Scientist: The target is a DUF1905 domain-containing protein from an unclassified Streptomyces.

Target sequence: MFGDSGYLGCARLVVEGEVTRVAPVSGGAEVWVTLRVTHTYKADRPAKEAVVALTGPLGFGVGDHVLVAVPRRADGTGAWLVGERAIAPQRDRIARALPASRAAACG

Starting minibinder: MNRLADGDYLFEIDGEYVAIRDRRSSRIIAGYRIDADGELSEMVNDWLEDIDDPALRRRLERMFDRMVEIVRRDPERRDSLTIDDLR

Predicted complex (target, then binder):
Amino acid sequence: MFGDSGYLGCARLVVEGEVTRVAPVSGGAEVWVTLRVTHTYKADRPAKEAVVALTGPLGFGVGDHVLVAVPRRADGTGAWLVGERAIAPQRDRIARALPASRAAACG
Amino acid sequence: MNRLADGDYLFEIDGEYVAIRDRRSSRIIAGYRIDADGELSEMVNDWLEDIDDPALRRRLERMFDRMVEIVRRDPERRDSLTIDDLR
């Protein structure tokens, strides 16, 4: 997924960061997550902080290092990985896939 | 939590967070975190662009901007706001 140019081409945000806040949405399936961004692979507006709404059980919490992709479309699939062991193999895959992803159509 | 209905959309106020929810998909499609100083952090998951009808999109944006401004400037109103306050 993270190494797929089609998926990356239809992501609005692809970043690594430390989780600084986690707040479940009352009455919903989402969780508000705030990241202190440590590395940006792709962002419409790069920033040191990202606030995202993620669906379902996260498997991570405050203090964890994560790699997150947010889809450009509402019906798109978000993705995340937790911890260095899971993230490290993906860094080179993302770097290799990003150039081609810029030519991919999102739609 | 305060939840204000306008057709297929819900305008939600939940602690530090304000959002629009699409009732059909049950997904949050826009949001902000408002800190204690009133500073906004915009949600990256902004899918108002997926709304094909430009008039509807602009109306939702205006209503959301109005809700955010009211809540930011007058936090005591968050539990008493009504949908008519946003129109």
């Amino acid at each position: 997924m993270f190494g797929d140019s089609g998926y990356l081409g239809c992501a609005r945000l692809v970043v690594e960061g430390e989780v600084t806040r986690v707040a479940p949405v009352s009455g919903g399936a989402e969780v508000w997550v705030t990241l202190r961004v440590t590395h940006t692979y792709k962002a419409d507006r790069p920033a040191k902080e990202a606030v995202v709404a993620l669906t379902g059980p996260l498997g991570f919490g405050v203090g964890d290092h994560v790699l997150v992709a947010v889809p450009r479309r509402a019906d798109g699939t978000g993705a995340w990985l937790v911890g260095e062991r899971a993230i490290a193999p993906q860094r080179d895959r993302i770097a290799r896939a990003l150039p081609a992803s810029r030519a991919a159509a999102c739609g | 939590m305060n939840r204000l209905a306008d057709g297929d959309y819900l305008f939600e106020i939940d602690g530090e967070y304000v959002a629009i929810r699409d009732r059909r998909s049950s997904r949050i499609i826009a949001g902000y975190r408002i800190d204690a100083d009133g500073e906004l952090s915009e949600m990256v998951n902004d899918w108002l662009e997926d709304i094909d009808d430009p008039a509807l999109r602009r109306r939702l944006e205006r209503m959301f901007d109005r809700m955010v401004e009211i809540v930011r400037r007058d936090p005591e109103r968050r539990d008493s706001l009504t949908i008519d306050d946003l129109r």

Colleague: Every structure and binding effect here is computed, and none is measured.

Scientist: Would methionine in place of the binder's Glu49 be considered an affinity-maturing change?

Colleague: No, predicted affinity erodes sharply. This loop glutamate forms a salt bridge with the target's Arg12, which neutral methionine cannot do. The variant has no reliable docked structure, so blaming the lost bridge is an inference. The starting design remains the incumbent.

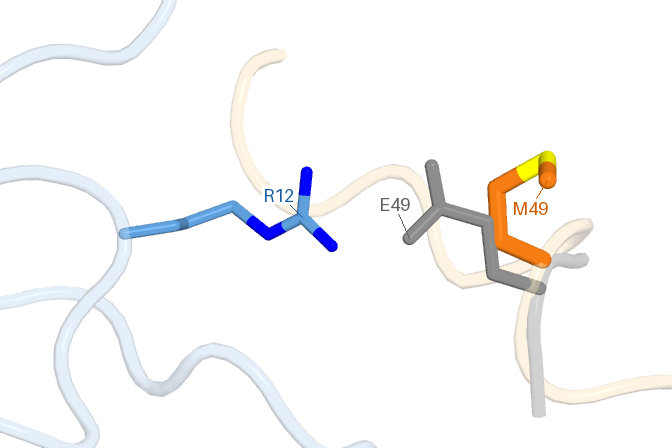
Methionine in place of binder Glu49 beside target Arg12, with old side chains gray, new ones orange and target residues blue. The close-ups each come from a single predicted structure, whose polar contacts are dashed; only those that persist from model to model count as bonds in the text.

Scientist: Say what glutamate in place of the binder's Trp47 does to the interaction.

Colleague: It is predicted to loosen it greatly. From the same loop, tryptophan lies against the target's Pro71, Arg73 and Ala74 and hydrogen-bonds to the backbone of Pro71 and Arg72. This variant's placement is also uncertain, but a small charged group probably cannot replace a broad ring.

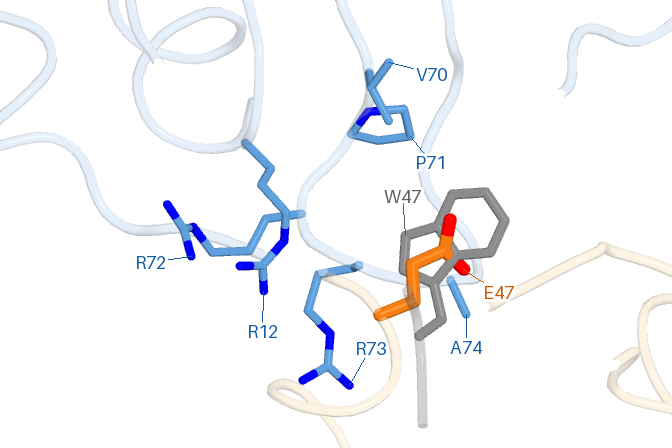
Glutamate in place of binder Trp47, with target Arg12 and Val70 through Ala74.

Scientist: Does phenylalanine in place of the binder's Ser41 make it a weaker binder?

Colleague: Not weaker, just equivalent in the predictions. Serine, on the fifth strand, hydrogen-bonds to the target's Glu49, whereas phenylalanine only grazes that residue and Val51. The binder's Trp47 also slips off target Pro71. The serine's bond looks dispensable, but the incumbent stays.

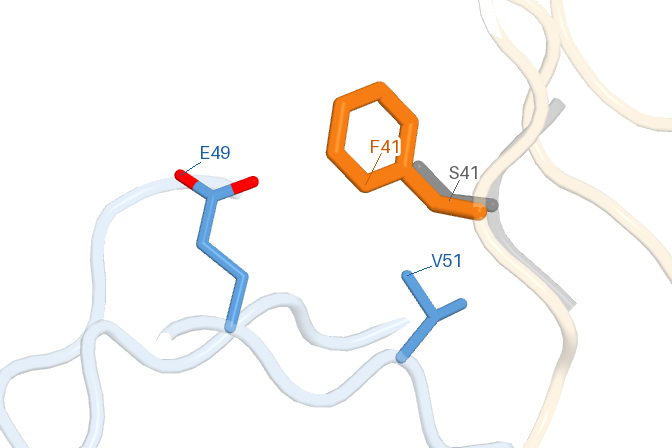
Phenylalanine in place of binder Ser41, with target Glu49 and Val51.

Scientist: True or false: valine in place of the binder's Arg3, with methionine in place of Asp14, changes binding very little.

Colleague: False; predicted binding deteriorates. Arg3 only brushes the target's Ser26 and Gly27, and valine makes no lasting contact. Asp14, on the second strand, hydrogen-bonds to that serine's side chain and backbone, while methionine rests against target Val25 instead. The binder's Arg33 also loses its bond to target Thr34. Lost hydrogen bonds are a plausible cause, though neither mutation is isolated.

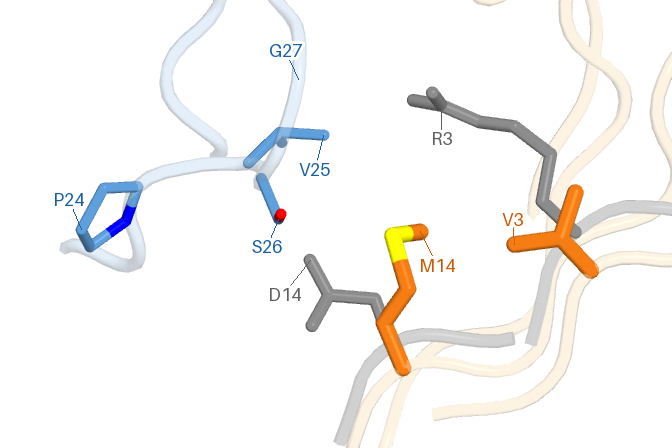
Valine in place of binder Arg3 and methionine in place of Asp14, with target Pro24 through Gly27.

Scientist: Would glutamine in place of the binder's Glu16 mature affinity?

Colleague: No, predicted affinity stays flat. The loop's salt bridge to the target's Arg21 becomes a hydrogen bond, so a neutral polar partner seems sufficient. The incumbent keeps its glutamate.

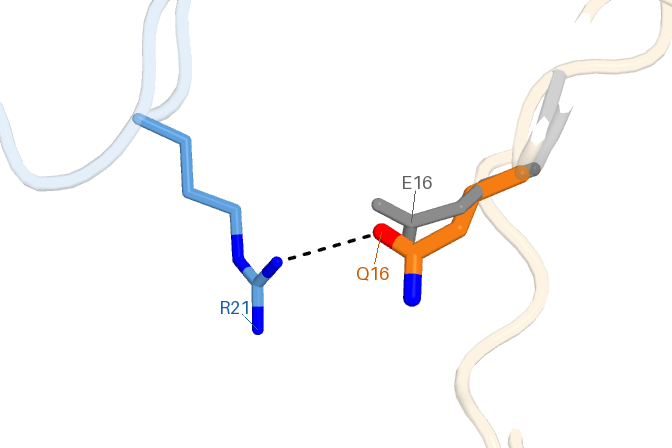
Glutamine in place of binder Glu16, with target Arg21.

Scientist: What do serine in place of the binder's Ala19 and threonine in place of Ser41 do to the interaction?

Colleague: They are predicted to tighten it, making this the new incumbent. Ser19 sits against the target's Trp32, as alanine does. Threonine gives up the hydrogen bond to target Glu49 and packs against Val51, which the binder's Arg33 now reaches too. Threonine's extra methyl may suit that nonpolar spot, but the credit belongs to the pair.

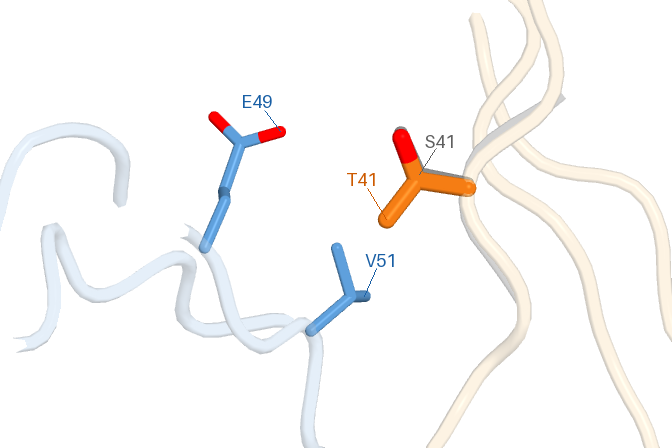
Threonine in place of binder Ser41, with target Glu49 and Val51.

Scientist: I wonder whether lysine in place of the binder's Arg33 makes a weaker binder.

Colleague: Yes, a much weaker one by prediction. From the fourth strand, arginine forms a salt bridge with the target's Glu49, hydrogen-bonds to Thr34 and lies against Val51 and, despite the like charge, Arg21. Lysine retains only the Val51 contact, although the binder's Thr41 picks up a bond to target Glu49. Arginine's flat, branched tip apparently matters beyond its charge.

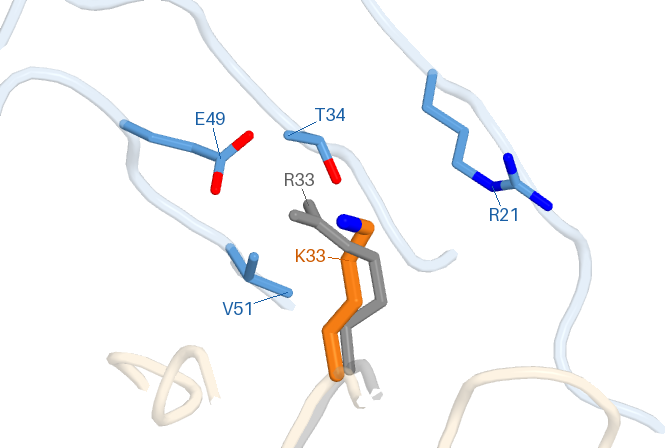
Lysine in place of binder Arg33, with target Arg21, Thr34, Glu49 and Val51.

Scientist: True or false: glutamate in place of the binder's Asp50 changes binding very little.

Colleague: False; predicted binding improves, and the mutation is carried forward. In the incumbent, this loop aspartate hardly reaches the target's Arg73 and Ala74. Glutamate settles against them and hydrogen-bonds to the Ala74 backbone. The charge is unchanged, so the extra length is the likely benefit.

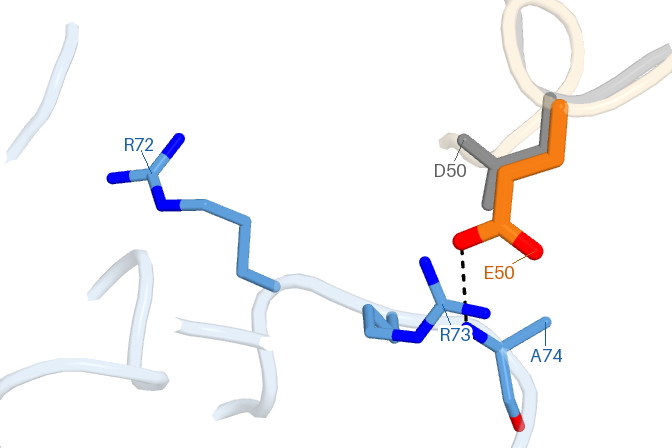
Glutamate in place of binder Asp50, with target Arg72, Arg73 and Ala74.

Scientist: Is aspartate in place of the binder's Tyr17 an affinity-maturing change?

Colleague: No, computed affinity falls steeply. Tyrosine, on the third strand, covers the target's Ala23 and Trp32. Aspartate still touches Trp32 and gains a salt bridge to target Arg21, but leaves Ala23. The binder's Ser19 also loses Trp32, and Asp14 loses its bond to the target's Ser26 backbone. A new ion pair seems poor compensation for the ring.

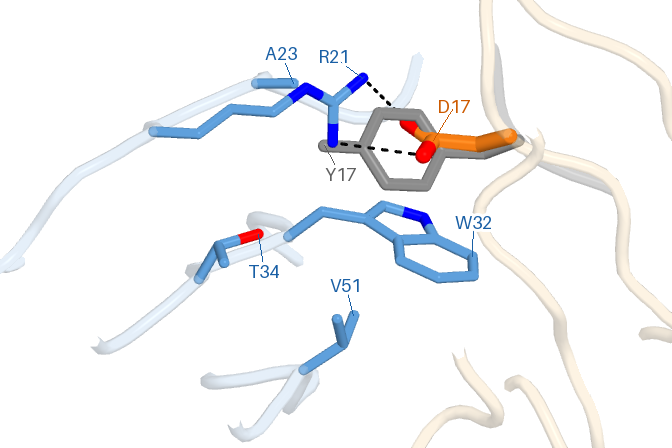
Aspartate in place of binder Tyr17, with target Arg21, Ala23 and Trp32.

Scientist: Say what leucine in place of the binder's Val44 does to the interaction.

Colleague: It loosens it greatly in the model. This loop valine nestles among the target's Arg12, Leu13, Val52 and Val70, with a backbone-to-backbone hydrogen bond to Val51. Leucine preserves that bond and the Leu13 contact, but swaps the rest for Ala50. The binder's Ile28 and Arg33 lose hydrogen bonds too, suggesting that the longer side chain shifts the fit.

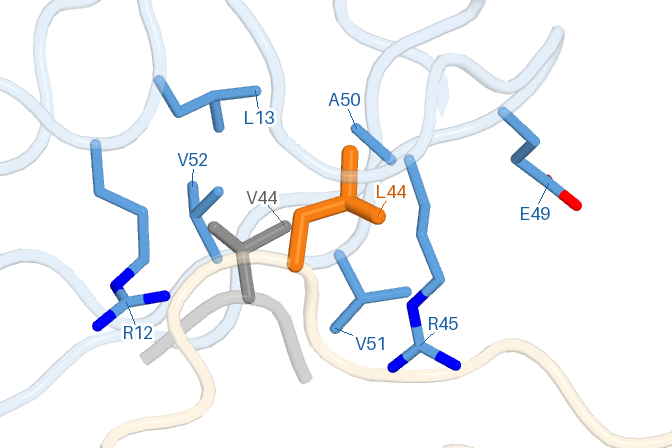
Leucine in place of binder Val44, with target Arg12, Leu13, Ala50, Val51 and Val52.

Scientist: Does leucine in place of the binder's Tyr17 make it weaker?

Colleague: Yes, far weaker, the predictions say. Leucine touches the target's Trp32 but not Ala23. The binder's Asp14 loses a hydrogen bond to target Ser26, and Arg33 comes off target Val51. Hydrophobicity alone does not appear to replace tyrosine.

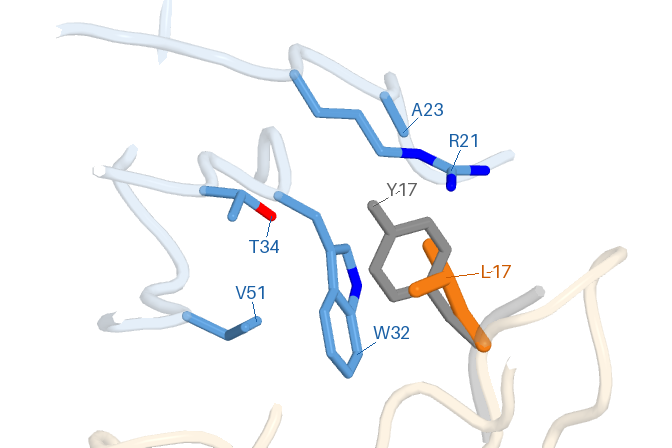
Leucine in place of binder Tyr17, with target Ala23 and Trp32.

Scientist: True or false: tyrosine in place of the binder's Arg21, with methionine in place of Ile28, changes binding very little.

Colleague: False; modelled binding deteriorates badly. Tyrosine trades the arginine's salt bridge with target Glu30 for contact with Val25. Methionine keeps isoleucine's backbone bond to Glu30 and its contacts with Val25 and Trp32, but packs on Ala53 rather than Glu30. The binder's Asp14 and Arg33 also lose hydrogen bonds. The missing bridge may matter, but the mutations cannot be separated.

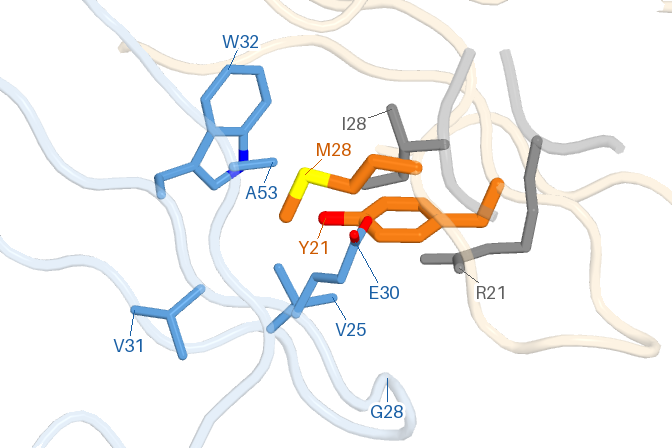
Tyrosine in place of binder Arg21 and methionine in place of Ile28, with target Val25, Glu30, Trp32 and Ala53.

Scientist: Would tyrosine in place of the binder's Trp47 mature affinity?

Colleague: Yes, it matures predicted affinity and gives a new incumbent. Tyrosine retains tryptophan's hydrogen bond to the target's Pro71 backbone and its packing on Arg73 and Ala74. It stops packing on Pro71 and lies against Arg72 instead of bonding to it. An aromatic ring with a donor seems suitable, though the contacts don't explain tyrosine's advantage.

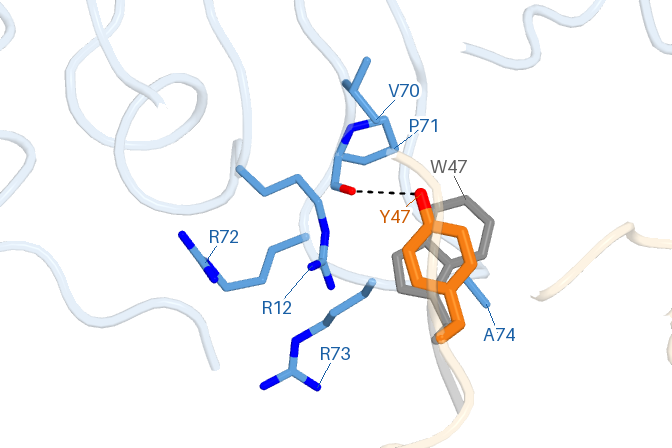
Tyrosine in place of binder Trp47, with target Val70 through Ala74.

Scientist: What does lysine in place of the binder's Arg27 do to the interaction?

Colleague: Nothing notable; the predicted interaction holds. From the fourth strand, either residue touches the target's Ala74 and hydrogen-bonds to its backbone. Arginine stays in the incumbent.

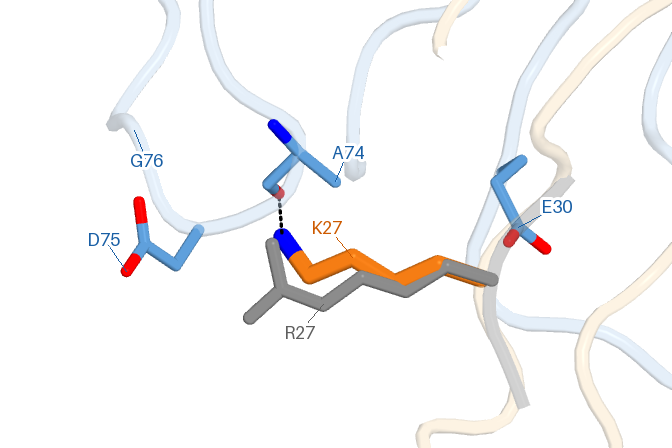
Lysine in place of binder Arg27, with target Glu30 and Ala74 through Gly76.

Scientist: Might arginine in place of the binder's Tyr17 make a weaker binder?

Colleague: Yes, it is expected to be much weaker. Arginine reaches the target's Ala23 and Trp32 just as tyrosine does, so those contacts don't explain the drop. However, the binder's Asp14 lets go of target Ser26, and Arg33 no longer rests on target Arg21. Every Tyr17 replacement so far disturbs Asp14, hinting that the ring helps seat this whole region.

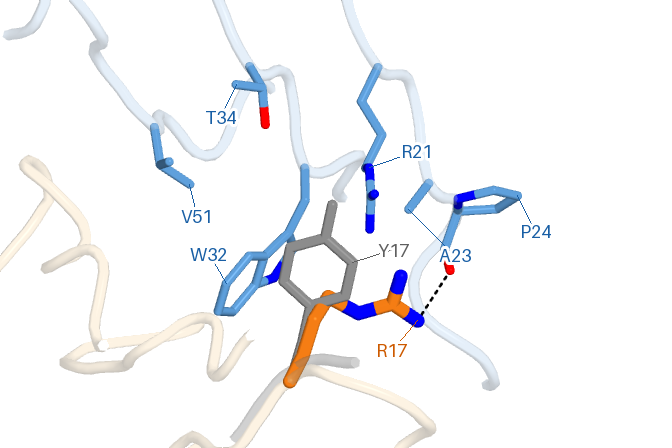
Arginine in place of binder Tyr17, with target Arg21, Ala23 and Trp32.

Scientist: True or false: alanine in place of the binder's Met43 changes binding very little.

Colleague: False; computed binding improves, and this becomes the incumbent. The loop methionine touches the target's Trp32 and Val52, and alanine only Trp32. Meanwhile the binder's Arg27 gains a hydrogen bond to the target's Gly76 backbone. Less bulk may let the binder settle more comfortably, though the contacts don't establish that.

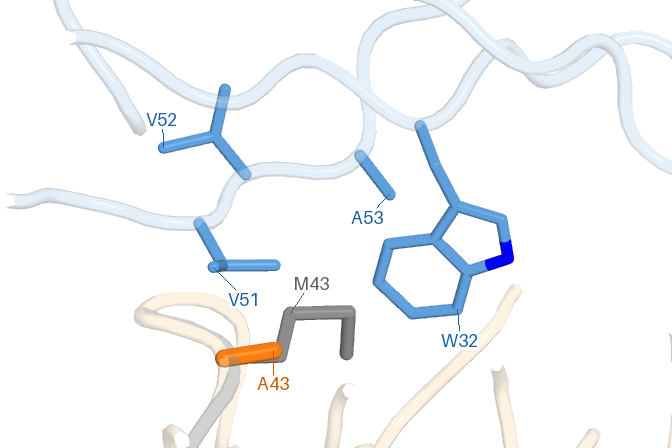
Alanine in place of binder Met43, with target Trp32, Val51, Val52 and Ala53.

Scientist: Would glutamate in place of the binder's Tyr47 count as affinity-maturing?

Colleague: No, it severely erodes predicted affinity. Glutamate touches only the target's Ala74, giving up Arg72, Arg73 and the backbone bond to Pro71. The binder's Glu50 and Arg27 lose hydrogen bonds to that same stretch. Despite the nearby arginines, this site seems to prefer a ring to a negative charge.

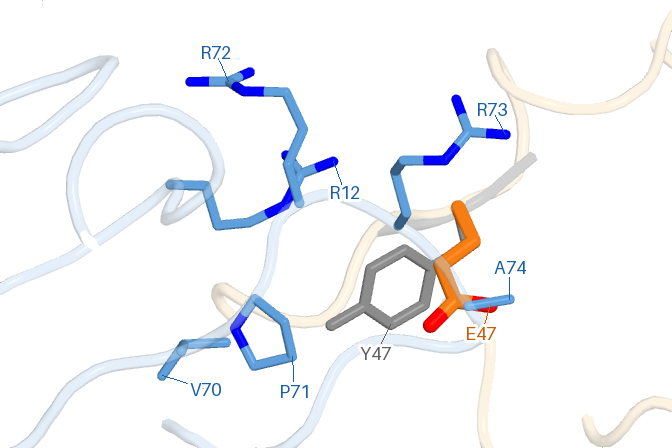
Glutamate in place of binder Tyr47, with target Val70 through Ala74.

Scientist: Say what lysine in place of the binder's Tyr17 and phenylalanine in place of Asn45 do to the interaction.

Colleague: They are predicted to loosen it drastically. Lysine removes the ring over the target's Ala23 and Trp32. Phenylalanine removes a loop asparagine that touches target Ala53 and hydrogen-bonds to its backbone. No dependable arrangement emerges, so the new contacts are unknown. Losing Tyr17 could account for the result, leaving phenylalanine's effect open.

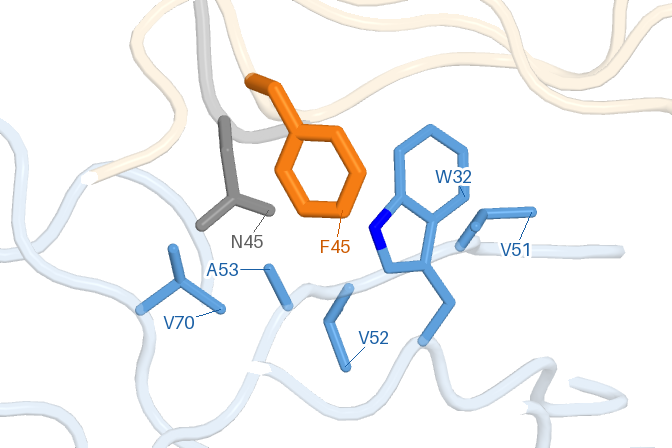
Phenylalanine in place of binder Asn45, with target Val52, Ala53 and Val70.

Scientist: Do glutamates in place of the binder's Ser26 and Arg27 make it weaker?

Colleague: Not weaker, just equivalent by prediction, so the incumbent stands. Either residue at position 26 merely skims the target's Glu30. Arg27 touches target Asp75 and hydrogen-bonds to the backbone of Ala74 and Gly76, whereas glutamate loses all this and brings a like charge near Glu30. The contacts don't explain why that costs so little.

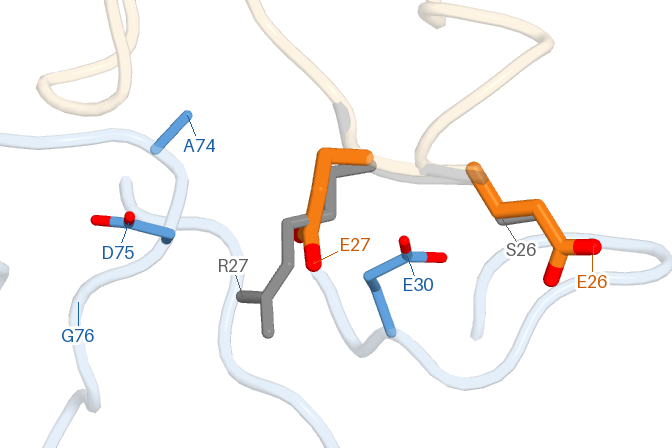
Glutamates in place of binder Ser26 and Arg27, with target Glu30 and Ala74 through Gly76.

Scientist: Which design is best overall?

Colleague: The one carrying Ser19, Thr41, Ala43, Tyr47 and Glu50. It is predicted to bind far better than the start, with a confidently modelled interface.

Final sequence: MNRLADGDYLFEIDGEYVSIRDRRSSRIIAGYRIDADGELTEAVNDYLEEIDDPALRRRLERMFDRMVEIVRRDPERRDSLTIDDLR

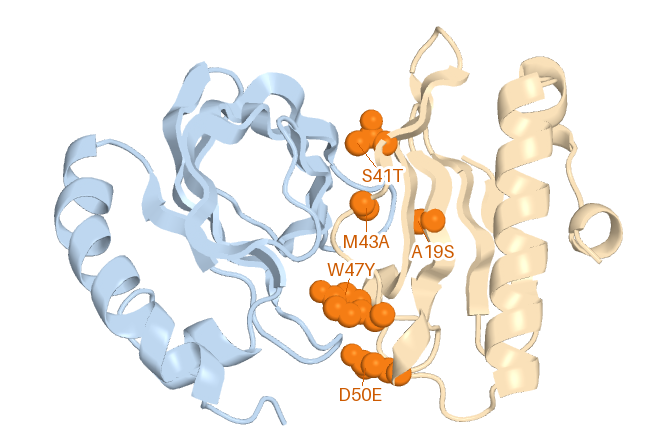
The final complex, with the target pale blue, the binder pale orange and side chains that differ from the start as orange spheres.

Scientist: What does this target want from a binder?

Colleague: The predictions favor aromatic rings at two binder positions: Tyr17 over the target's Ala23 and Trp32, and tyrosine, ahead of tryptophan, at 47 against the target's Pro71 to Ala74. They favor compact Val44 beside target Leu13, Val52 and Val70, small Ala43 beside target Trp32, and Ser19 together with Thr41.

Among charged residues, they favor binder Arg33 for the target's Thr34 and Glu49, binder Glu49 for target Arg12, and Glu50 for its reach to target Ala74. The binder's Asp14, Arg21, Ile28 and Asn45 look worth keeping, but are changed only in pairs. Binder positions 16, 26, 27 and 41 appear more forgiving.

The predictions argue against replacing the binder's rings with charged or aliphatic side chains, or its Glu49 with methionine. They also warn against assuming similar residues are interchangeable, since lysine at 33 and leucine at 44 are both expected to weaken binding greatly.